A flat, largely greasy patch built from two helices, edged with polar groups and a lysine, poses a familiar chemical problem: a binder must bury nonpolar side chains against it while still satisfying the polar groups around the rim. The patch belongs to a carrier domain-containing protein from Gammaproteobacteria; carrier domains typically ferry chemical intermediates on a flexible arm attached to a serine. The binder is a nanobody, a single antibody domain, numbered here sequentially along its chain.

Target sequence: MNIATVVNSVIGELTDFEIDRITEQTLISDIHLVSLDYVSIQVALKKELGISIDVNKLPTANLNTIGEFYQFCREASV

Starting binder sequence: QVQLQESGGGLVQAGGSLRLSCAASGNISSDTIMGWYRQAPGKEREFVAAIDGDGGTVYADSVKGRFTISRDNAKNTVYLQMNSLKPEDTAVYYCASFFFDYWGQGTQVTVSS

A model of the two together, with the target as the first chain:
């Protein structure tokens, strides 16, 4: 599994957004994630890929698209 | 402006229980996501549990079914009930806010076999 697959799977579980419509250009604001959803993504990334993201960095990361969020997760990987 | 103070740590035998408390002081919203991380010697800090203002919870897989996070907004206090403790749960447990980067000083939990 890769980062995009794990993240999109969590989005499909937590929102009603159609994950088949997600592209890297999809705006995060259109997905309607709530703050706790990012903690759920943190757990899923650690469980499936061993990646530890720091959700405390999200407010200052200025992420607009889901593709930018995927890159944030890739940069967190050790 | 915000201070988090953990309590309730200690030494316990495997299979036992502890309840951690995290008292928040200062100007913290009841909507702030609060929770717990832990760090064992020589390991990276790891997520344990979080609770939002509406009672929604997220747990790390390693603690699901054994740990319960809860919140008393009247007391500005978050609790972690830890049951069926294992030696692997030995760590310093940190209370934290999520997204605002407030942290407590940590409380030691030691689980003996």
């Amino acid at each position: 599994m890769n980062i995009a697959t794990v993240v999109n799977s969590v989005i499909g579980e937590l929102t009603d957004f159609e994950i088949d419509r997600i592209t890297e250009q999809t705006l995060i604001s259109d997905i309607h994630l709530v703050s706790l959803d990012y903690v759920s993504i943190q757990v899923a990334l650690k469980k499936e890929l061993g990646i530890s993201i720091d959700v405390n960095k999200l407010p200052t990361a200025n992420l607009n698209t889901i593709g930018e969020f995927y890159q944030f997760c890739r940069e967190a990987s050790v | 402006q915000v201070q988090l103070q953990e309590s309730g740590g200690g030494l316990v035998q495997a299979g036992g229980s502890l309840r951690l408390s995290c008292a928040a002081s200062g100007n913290i919203s009841s909507d702030t996501i609060m929770g717990w991380y832990r760090q064992a010697p020589g390991k990276e800090r790891e997520f344990v549990a979080a609770i939002d203002g509406d009672g929604g919870t997220v747990y790390a897989d390693s603690v699901k079914g054994r740990f319960t996070i809860s919140r008393d907004n009247a007391k500005n206090t978050v609790y972690l009930q830890m049951n069926s403790l294992k030696p692997e749960d030995t760590a310093v447990y940190y209370c934290a806010s999520f997204f605002f980067d407030y942290w407590g000083q940590g409380t030691q939990v030691t689980v003996s076999s």

The structures here are modelled, and each effect on binding is likewise a computed judgement, drawn from how a structure prediction model rated the interface; nothing has been measured.

On the target, L36, V39, V43, V55 and P59 supply most of the nonpolar surface, with S35, Y38, S40, Q42, N56 and K47 among and around them. In the starting binder, I33 lies against S35 and L36, and D52 against L36. V58 covers L36, V39, S40 and V43, while F47 covers V39 and V43. F98 rests on V39 and V55. F99 reaches S35, Y38, V39, V55 and P59, and its backbone hydrogen-bonds to N56. D101 also hydrogen-bonds to N56, Y37 hydrogen-bonds to Q42, and D61 forms a salt bridge with K47. This binder is the first incumbent, the design against which each candidate is compared.

## V58G with D101Y

V58G and D101Y together in the binder, when compared with the incumbent, produce much looser predicted binding, so the incumbent stays. V58 spans target L36, V39, S40 and V43, and D101 holds N56. The candidate cannot be placed reliably on the target, so its new contacts are unknown. Glycine has no side chain to cover the nonpolar patch, a likely contributor, though the pair cannot be separated.

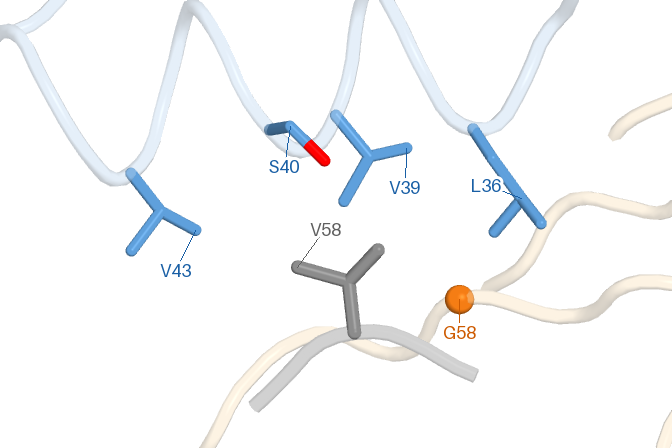
Binder V58G, with the old side chain in gray, the new residue in orange and target L36, V39, S40 and V43 in blue. In every panel, a dashed line is a polar contact in that particular model; the text goes by what most predictions agree on, which may be fewer bonds.

## D52E with F100Y

Now, when it comes to D52E with F100Y, predicted binding to the target gets worse, and the incumbent is kept. E52 still rests on target L36, and Y100 grazes N56 just as F100 does. The visible loss lies elsewhere: binder Y37 no longer hydrogen-bonds to target Q42. That lost polar contact may matter, but the model does not show which substitution causes it.

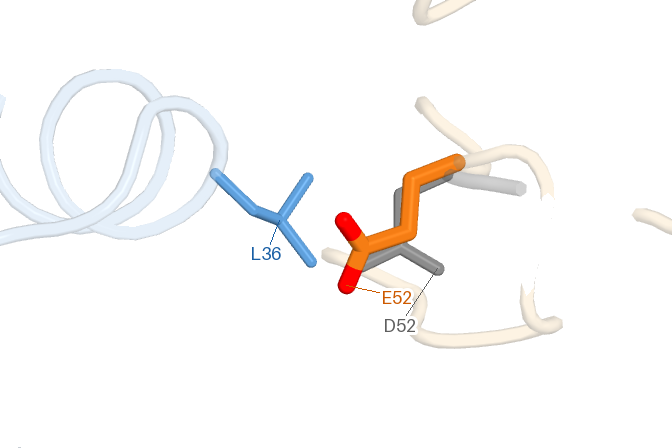
Binder D52E beside target L36.

## D52L with F99Y

The candidate carrying D52L and F99Y has been scored against the incumbent, and its predicted binding is judged much worse; the incumbent remains. D52 sits against target L36, while F99 reaches S35, Y38, V39, V55 and P59 and makes its backbone hydrogen bond to N56. No trustworthy placement emerges for the candidate. Tyrosine stays aromatic but brings a polar hydroxyl into a mostly nonpolar setting, which may be part of the cost.

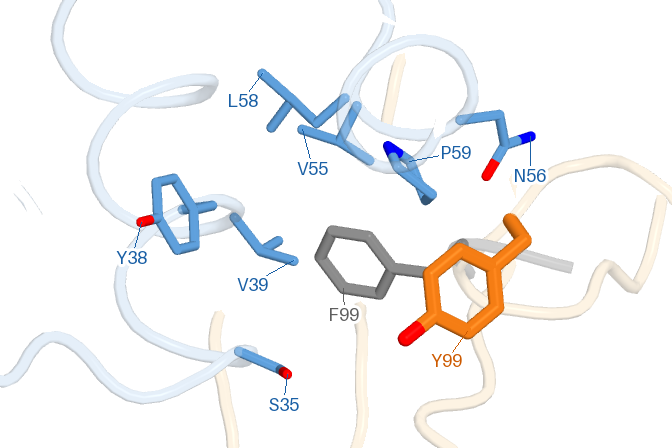
Binder F99Y, with the variant laid onto the earlier design's pose, near target S35, Y38, V39, V55, N56, L58 and P59.

## I33V with T57R

The candidate with I33V and T57R is thought to leave this binder about as able to bind the target, and the incumbent is retained. I33 lies against target S35 and L36; the shorter V33 only skims them, along with V39. At position 57, threonine and arginine alike make slight contact with L36. Valine keeps the nonpolar character of isoleucine, which may be why so little changes.

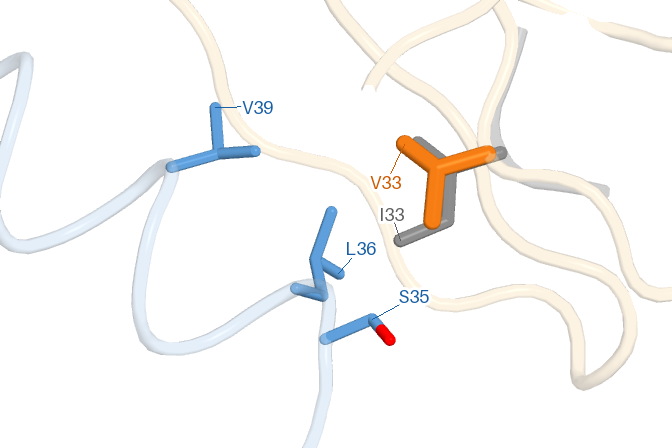
Binder I33V near target S35, L36 and V39.

## D52V with G56K

The binder bearing D52V and G56K is predicted to underperform the incumbent by a wide margin, so nothing is carried forward. D52 rests on target L36, and G56 lightly meets the same leucine. The candidate has no dependable placement, leaving its contacts unreadable. One plausible difficulty is size, since lysine puts a long side chain where glycine has none, but D52V changes at the same time.

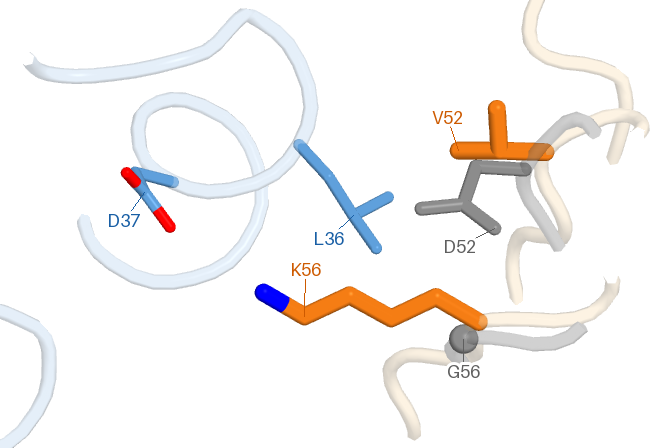
Binder D52V and G56K near target L36 and D37.

## D52N with F99N

Introducing D52N and F99N is predicted to lower binding to the target severely, and the incumbent holds. F99 is the broadest contact of the third loop, reaching target S35, Y38, V39, V55 and P59; D52 touches L36. The candidate again cannot be positioned with confidence. Asparagine is smaller and polar, so it probably cannot replace phenylalanine's nonpolar coverage, although the effect of D52N is not isolated.

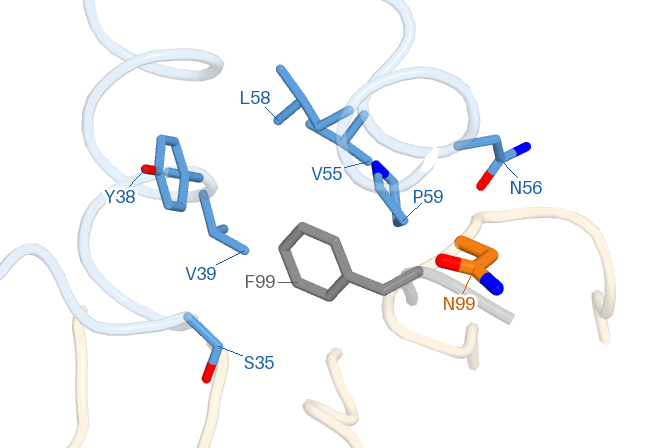
Binder F99N near target S35, Y38, V39, V55, N56, L58 and P59.

## Y59F with F98L

Y59F and F98L together in the binder, when compared with the incumbent, produce tighter predicted binding, and this candidate becomes the new incumbent. L98 keeps the contacts of F98 with target V39 and V55, and F59 brushes V43 as Y59 does. Binder F47 additionally comes to rest on target Q42. Leucine is nonpolar and suits two valines, a reasonable partial explanation, but the gain belongs to the pair.

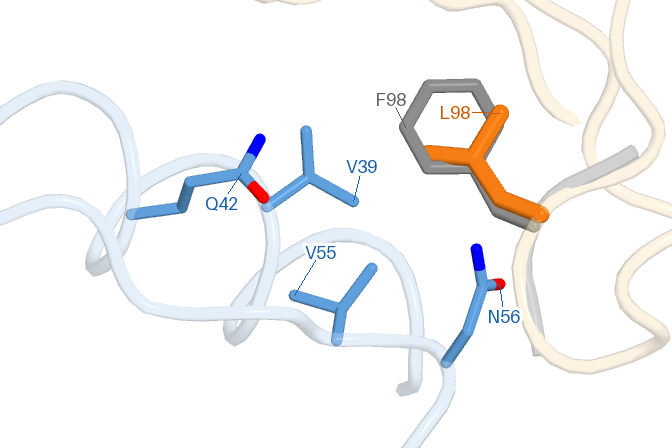
Binder F98L near target V39, Q42, V55 and N56.

## F99M

Now, when it comes to F99M, predicted binding to the target gets much worse, and the incumbent stays in place. M99 retains the backbone hydrogen bond to target N56 and lies against V55, L58 and P59, but gives up F99's contacts with S35, Y38 and V39. Because methionine is also nonpolar, greasiness alone seems insufficient here; the aromatic ring probably matters.

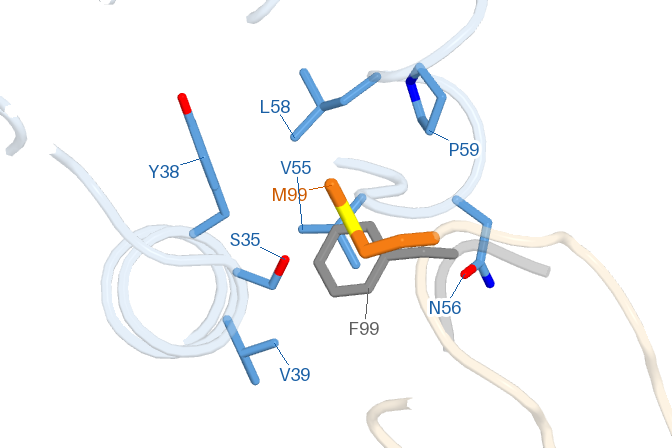
Binder F99M near target S35, Y38, V39, V55, N56, L58 and P59.

## I33V with F100L

The candidate carrying I33V and F100L has been scored against the incumbent, and its predicted binding is judged better; both substitutions are carried forward. V33 only grazes target S35 and L36, where I33 rests firmly on them, and L100 meets N56 as lightly as F100 does. Binder F99 also loses its contact with target P59. These contacts do not explain the improvement, nor do they show which substitution provides it.

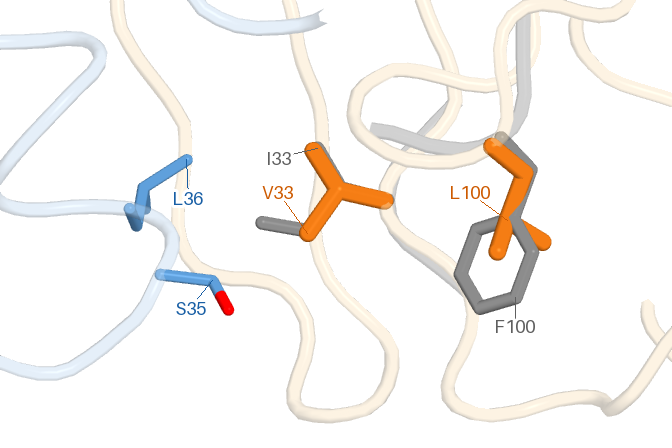
Binder I33V and F100L near target S35 and L36.

## G56S with L98I

The candidate with G56S and L98I is thought to leave this binder far less able to bind the target, so the incumbent is unchanged. L98 covers target V39 and V55, whereas I98 covers L36 and V39. S56 lightly touches K47 instead of L36, and binder D101 no longer rests on N56. Isoleucine is as nonpolar as leucine but branches differently, so shape may matter, with G56S a possible cause too.

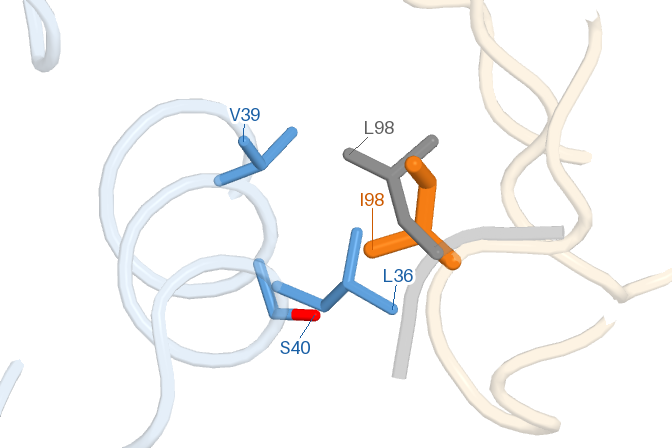
Binder L98I, with the old binder laid onto the new pose, near target L36, V39 and S40.

## D101S

The binder bearing D101S is predicted to underperform the incumbent by a large margin, and the incumbent survives. Where D101 rests on target N56, S101 only brushes it. F99 regains contact with P59, yet F47 loses Q42. Serine is smaller and lacks aspartate's charge, which probably weakens the hold on N56; the recovered P59 contact does not compensate.

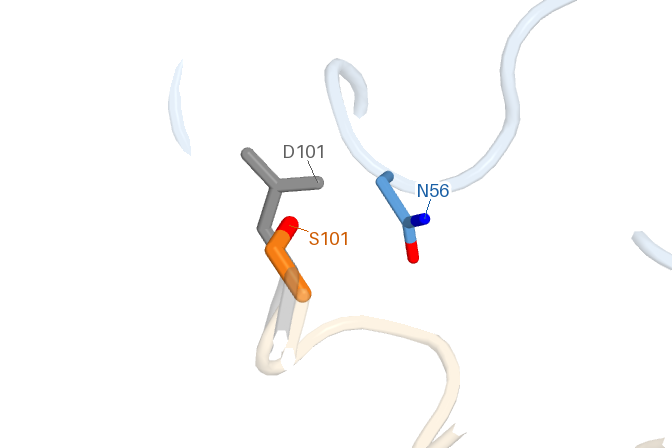
Binder D101S beside target N56.

## G56T

Introducing G56T is predicted to lower binding to the target sharply, and the incumbent stands. G56 makes only slight contact with target L36, while T56 presses against V43, K46 and K47, and the whole binder settles in a different pose. The added side chain probably does not fit the original arrangement, so more contact at this position comes with worse predicted binding.

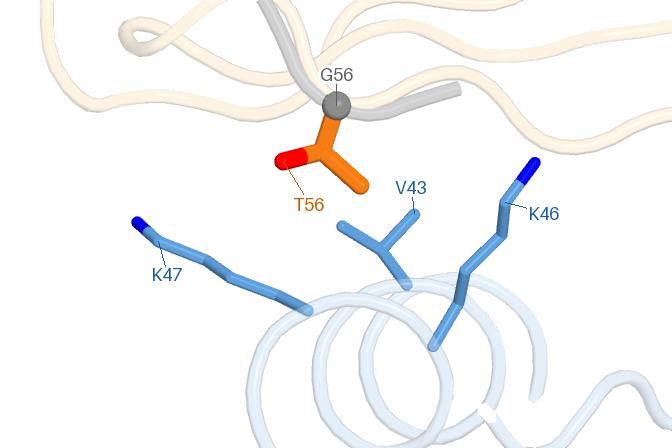
Binder G56T, with the old binder laid onto the new pose, near target V43, K46 and K47.

## D52Y with G56K

D52Y and G56K together in the binder, when compared with the incumbent, produce much looser predicted binding, and the incumbent is kept. D52 rests on target L36 and G56 lightly meets it; the candidate's own placement is too uncertain to interpret. Both new side chains are considerably larger, so crowding is a fair suspicion, but the two effects cannot be divided.

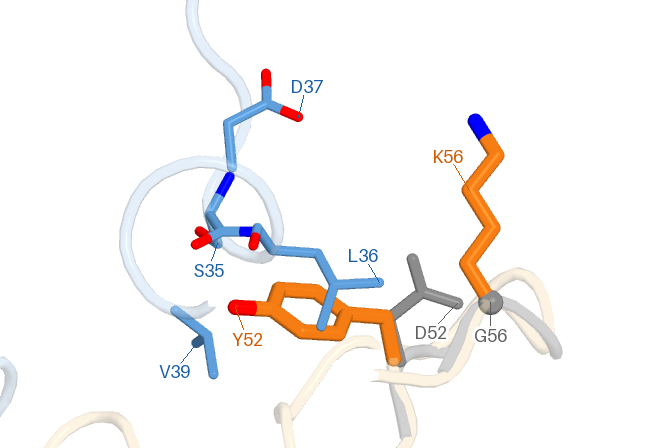
Binder D52Y and G56K, with the variant laid onto the earlier design's pose, near target S35, L36, D37 and V39.

## D101F

Now, when it comes to D101F, predicted binding to the target gets far worse, and the incumbent remains. F101 still lies against target N56 and adds T60. Meanwhile binder L98 loses both V39 and V55, and F99 loses Y38. A bulky nonpolar ring is a poor substitute for a small charged group beside polar N56, and it probably disturbs its neighbors.

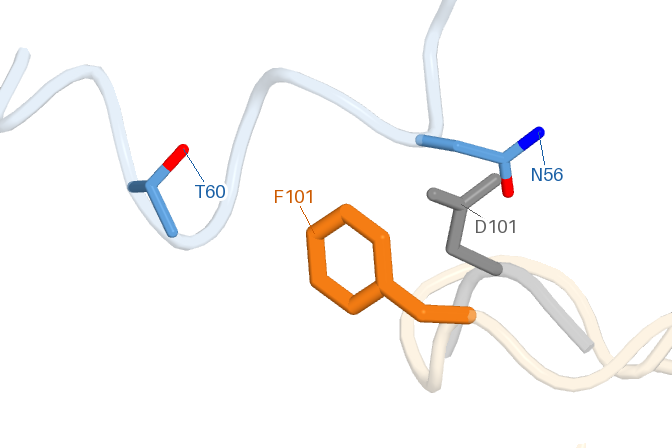
Binder D101F near target N56 and T60.

## V33A with G56E

The candidate carrying V33A and G56E has been scored against the incumbent, and its predicted binding is judged much worse; neither substitution is kept. A33 grazes only target S35, losing L36, while E56 touches L36 as slightly as G56 does. Elsewhere, binder V58 loses V43, and L98 loses V39 and V55. Alanine offers less nonpolar surface and glutamate adds bulk, so either may contribute.

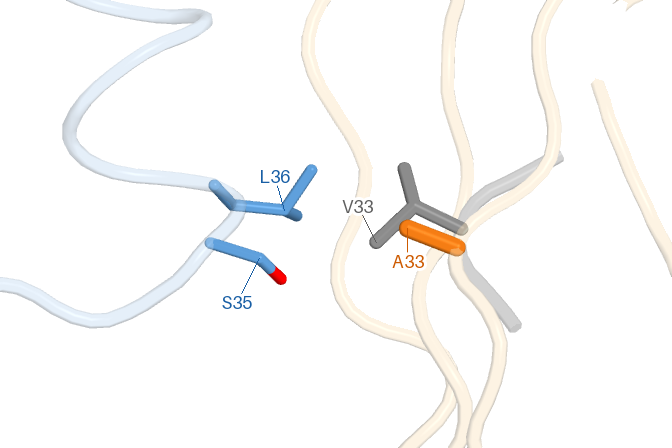
Binder V33A near target S35 and L36.

## S97V

The S97V candidate is thought to leave this binder better able to bind the target, and it becomes the incumbent. S97 and V97 both make only slight contact with target N56. The change appears at binder D101, whose backbone gains a hydrogen bond to N56. That extra bond may account for part of the predicted gain, though the direct contacts of V97 do not.

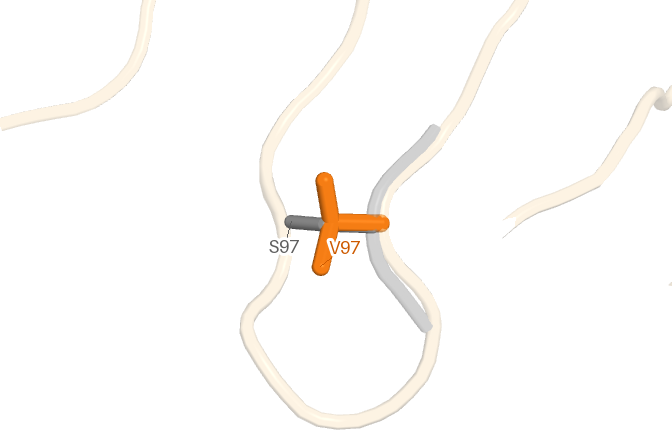
Binder S97V, with no target residue close enough to be drawn.

## L98G with D101G

The binder bearing L98G and D101G is predicted to underperform the incumbent by a wide margin, so the incumbent stands. L98 covers target V39 and V55, while D101 rests on N56 and hydrogen-bonds to it through both side chain and backbone. The candidate yields no reliable placement. Glycine removes both side chains, probably sacrificing nonpolar cover and polar contact together, in proportions that remain unknown.

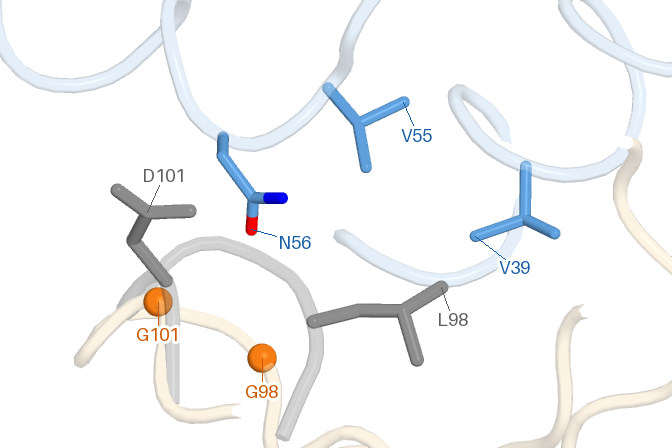
Binder L98G and D101G, with the variant laid onto the earlier design's pose, near target V39, V55 and N56.

## What this target wants from a binder

The S97V candidate is the overall best. It combines I33V, Y59F, S97V, F98L and F100L, and its predicted binding is far better than that of the starting design.

Final binder sequence: QVQLQESGGGLVQAGGSLRLSCAASGNISSDTVMGWYRQAPGKEREFVAAIDGDGGTVFADSVKGRFTISRDNAKNTVYLQMNSLKPEDTAVYYCAVLFLDYWGQGTQVTVSS

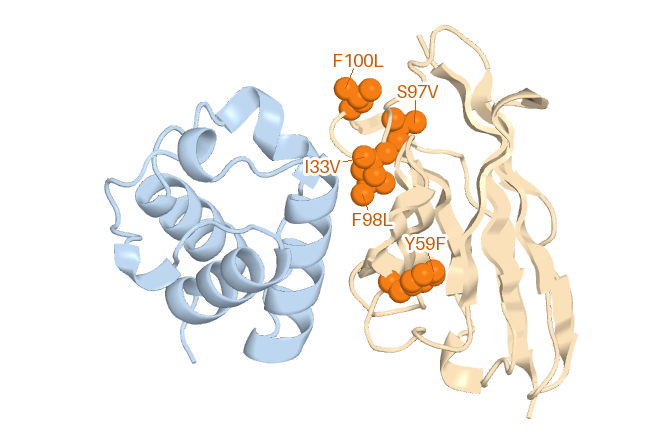
The whole final complex, with the target in pale blue, the binder in pale orange and the side chains that differ from the start as orange spheres.

The predictions favor a nonpolar core with a polar anchor beside it. Position 99 wants phenylalanine: methionine fails alone in the model, and tyrosine and asparagine fail alongside changes at D52. Position 98 favors leucine against target V39 and V55, although its gain arrives with Y59F, and the poor results for isoleucine and glycine also come in pairs.

Position 101 wants aspartate facing target N56. Serine and phenylalanine each fare far worse alone, and tyrosine and glycine do so in combination. Position 56 is best left as glycine: threonine alone is strongly unfavorable, and serine, lysine and glutamate appear only in losing pairs.

Other lessons are softer. D52 is best kept, since every candidate that changes it is predicted to be worse, but always with a second substitution present. V58 covers much of the nonpolar patch, and its only replacement, glycine, is tested with D101Y. Valine is acceptable at position 33, and leucine at 100 belongs to a favorable pair, whereas tyrosine there belongs to an unfavorable one. Valine at 97 helps on its own, for reasons its direct contacts leave open.

F47, resting on target V39, Q42 and V43, and D61, paired with K47, stay unchanged throughout; they look worth keeping, but their importance is untested. What to avoid, on these predictions, is bulk at position 56, loss of the aromatic ring at 99, and replacement of the aspartate that meets N56.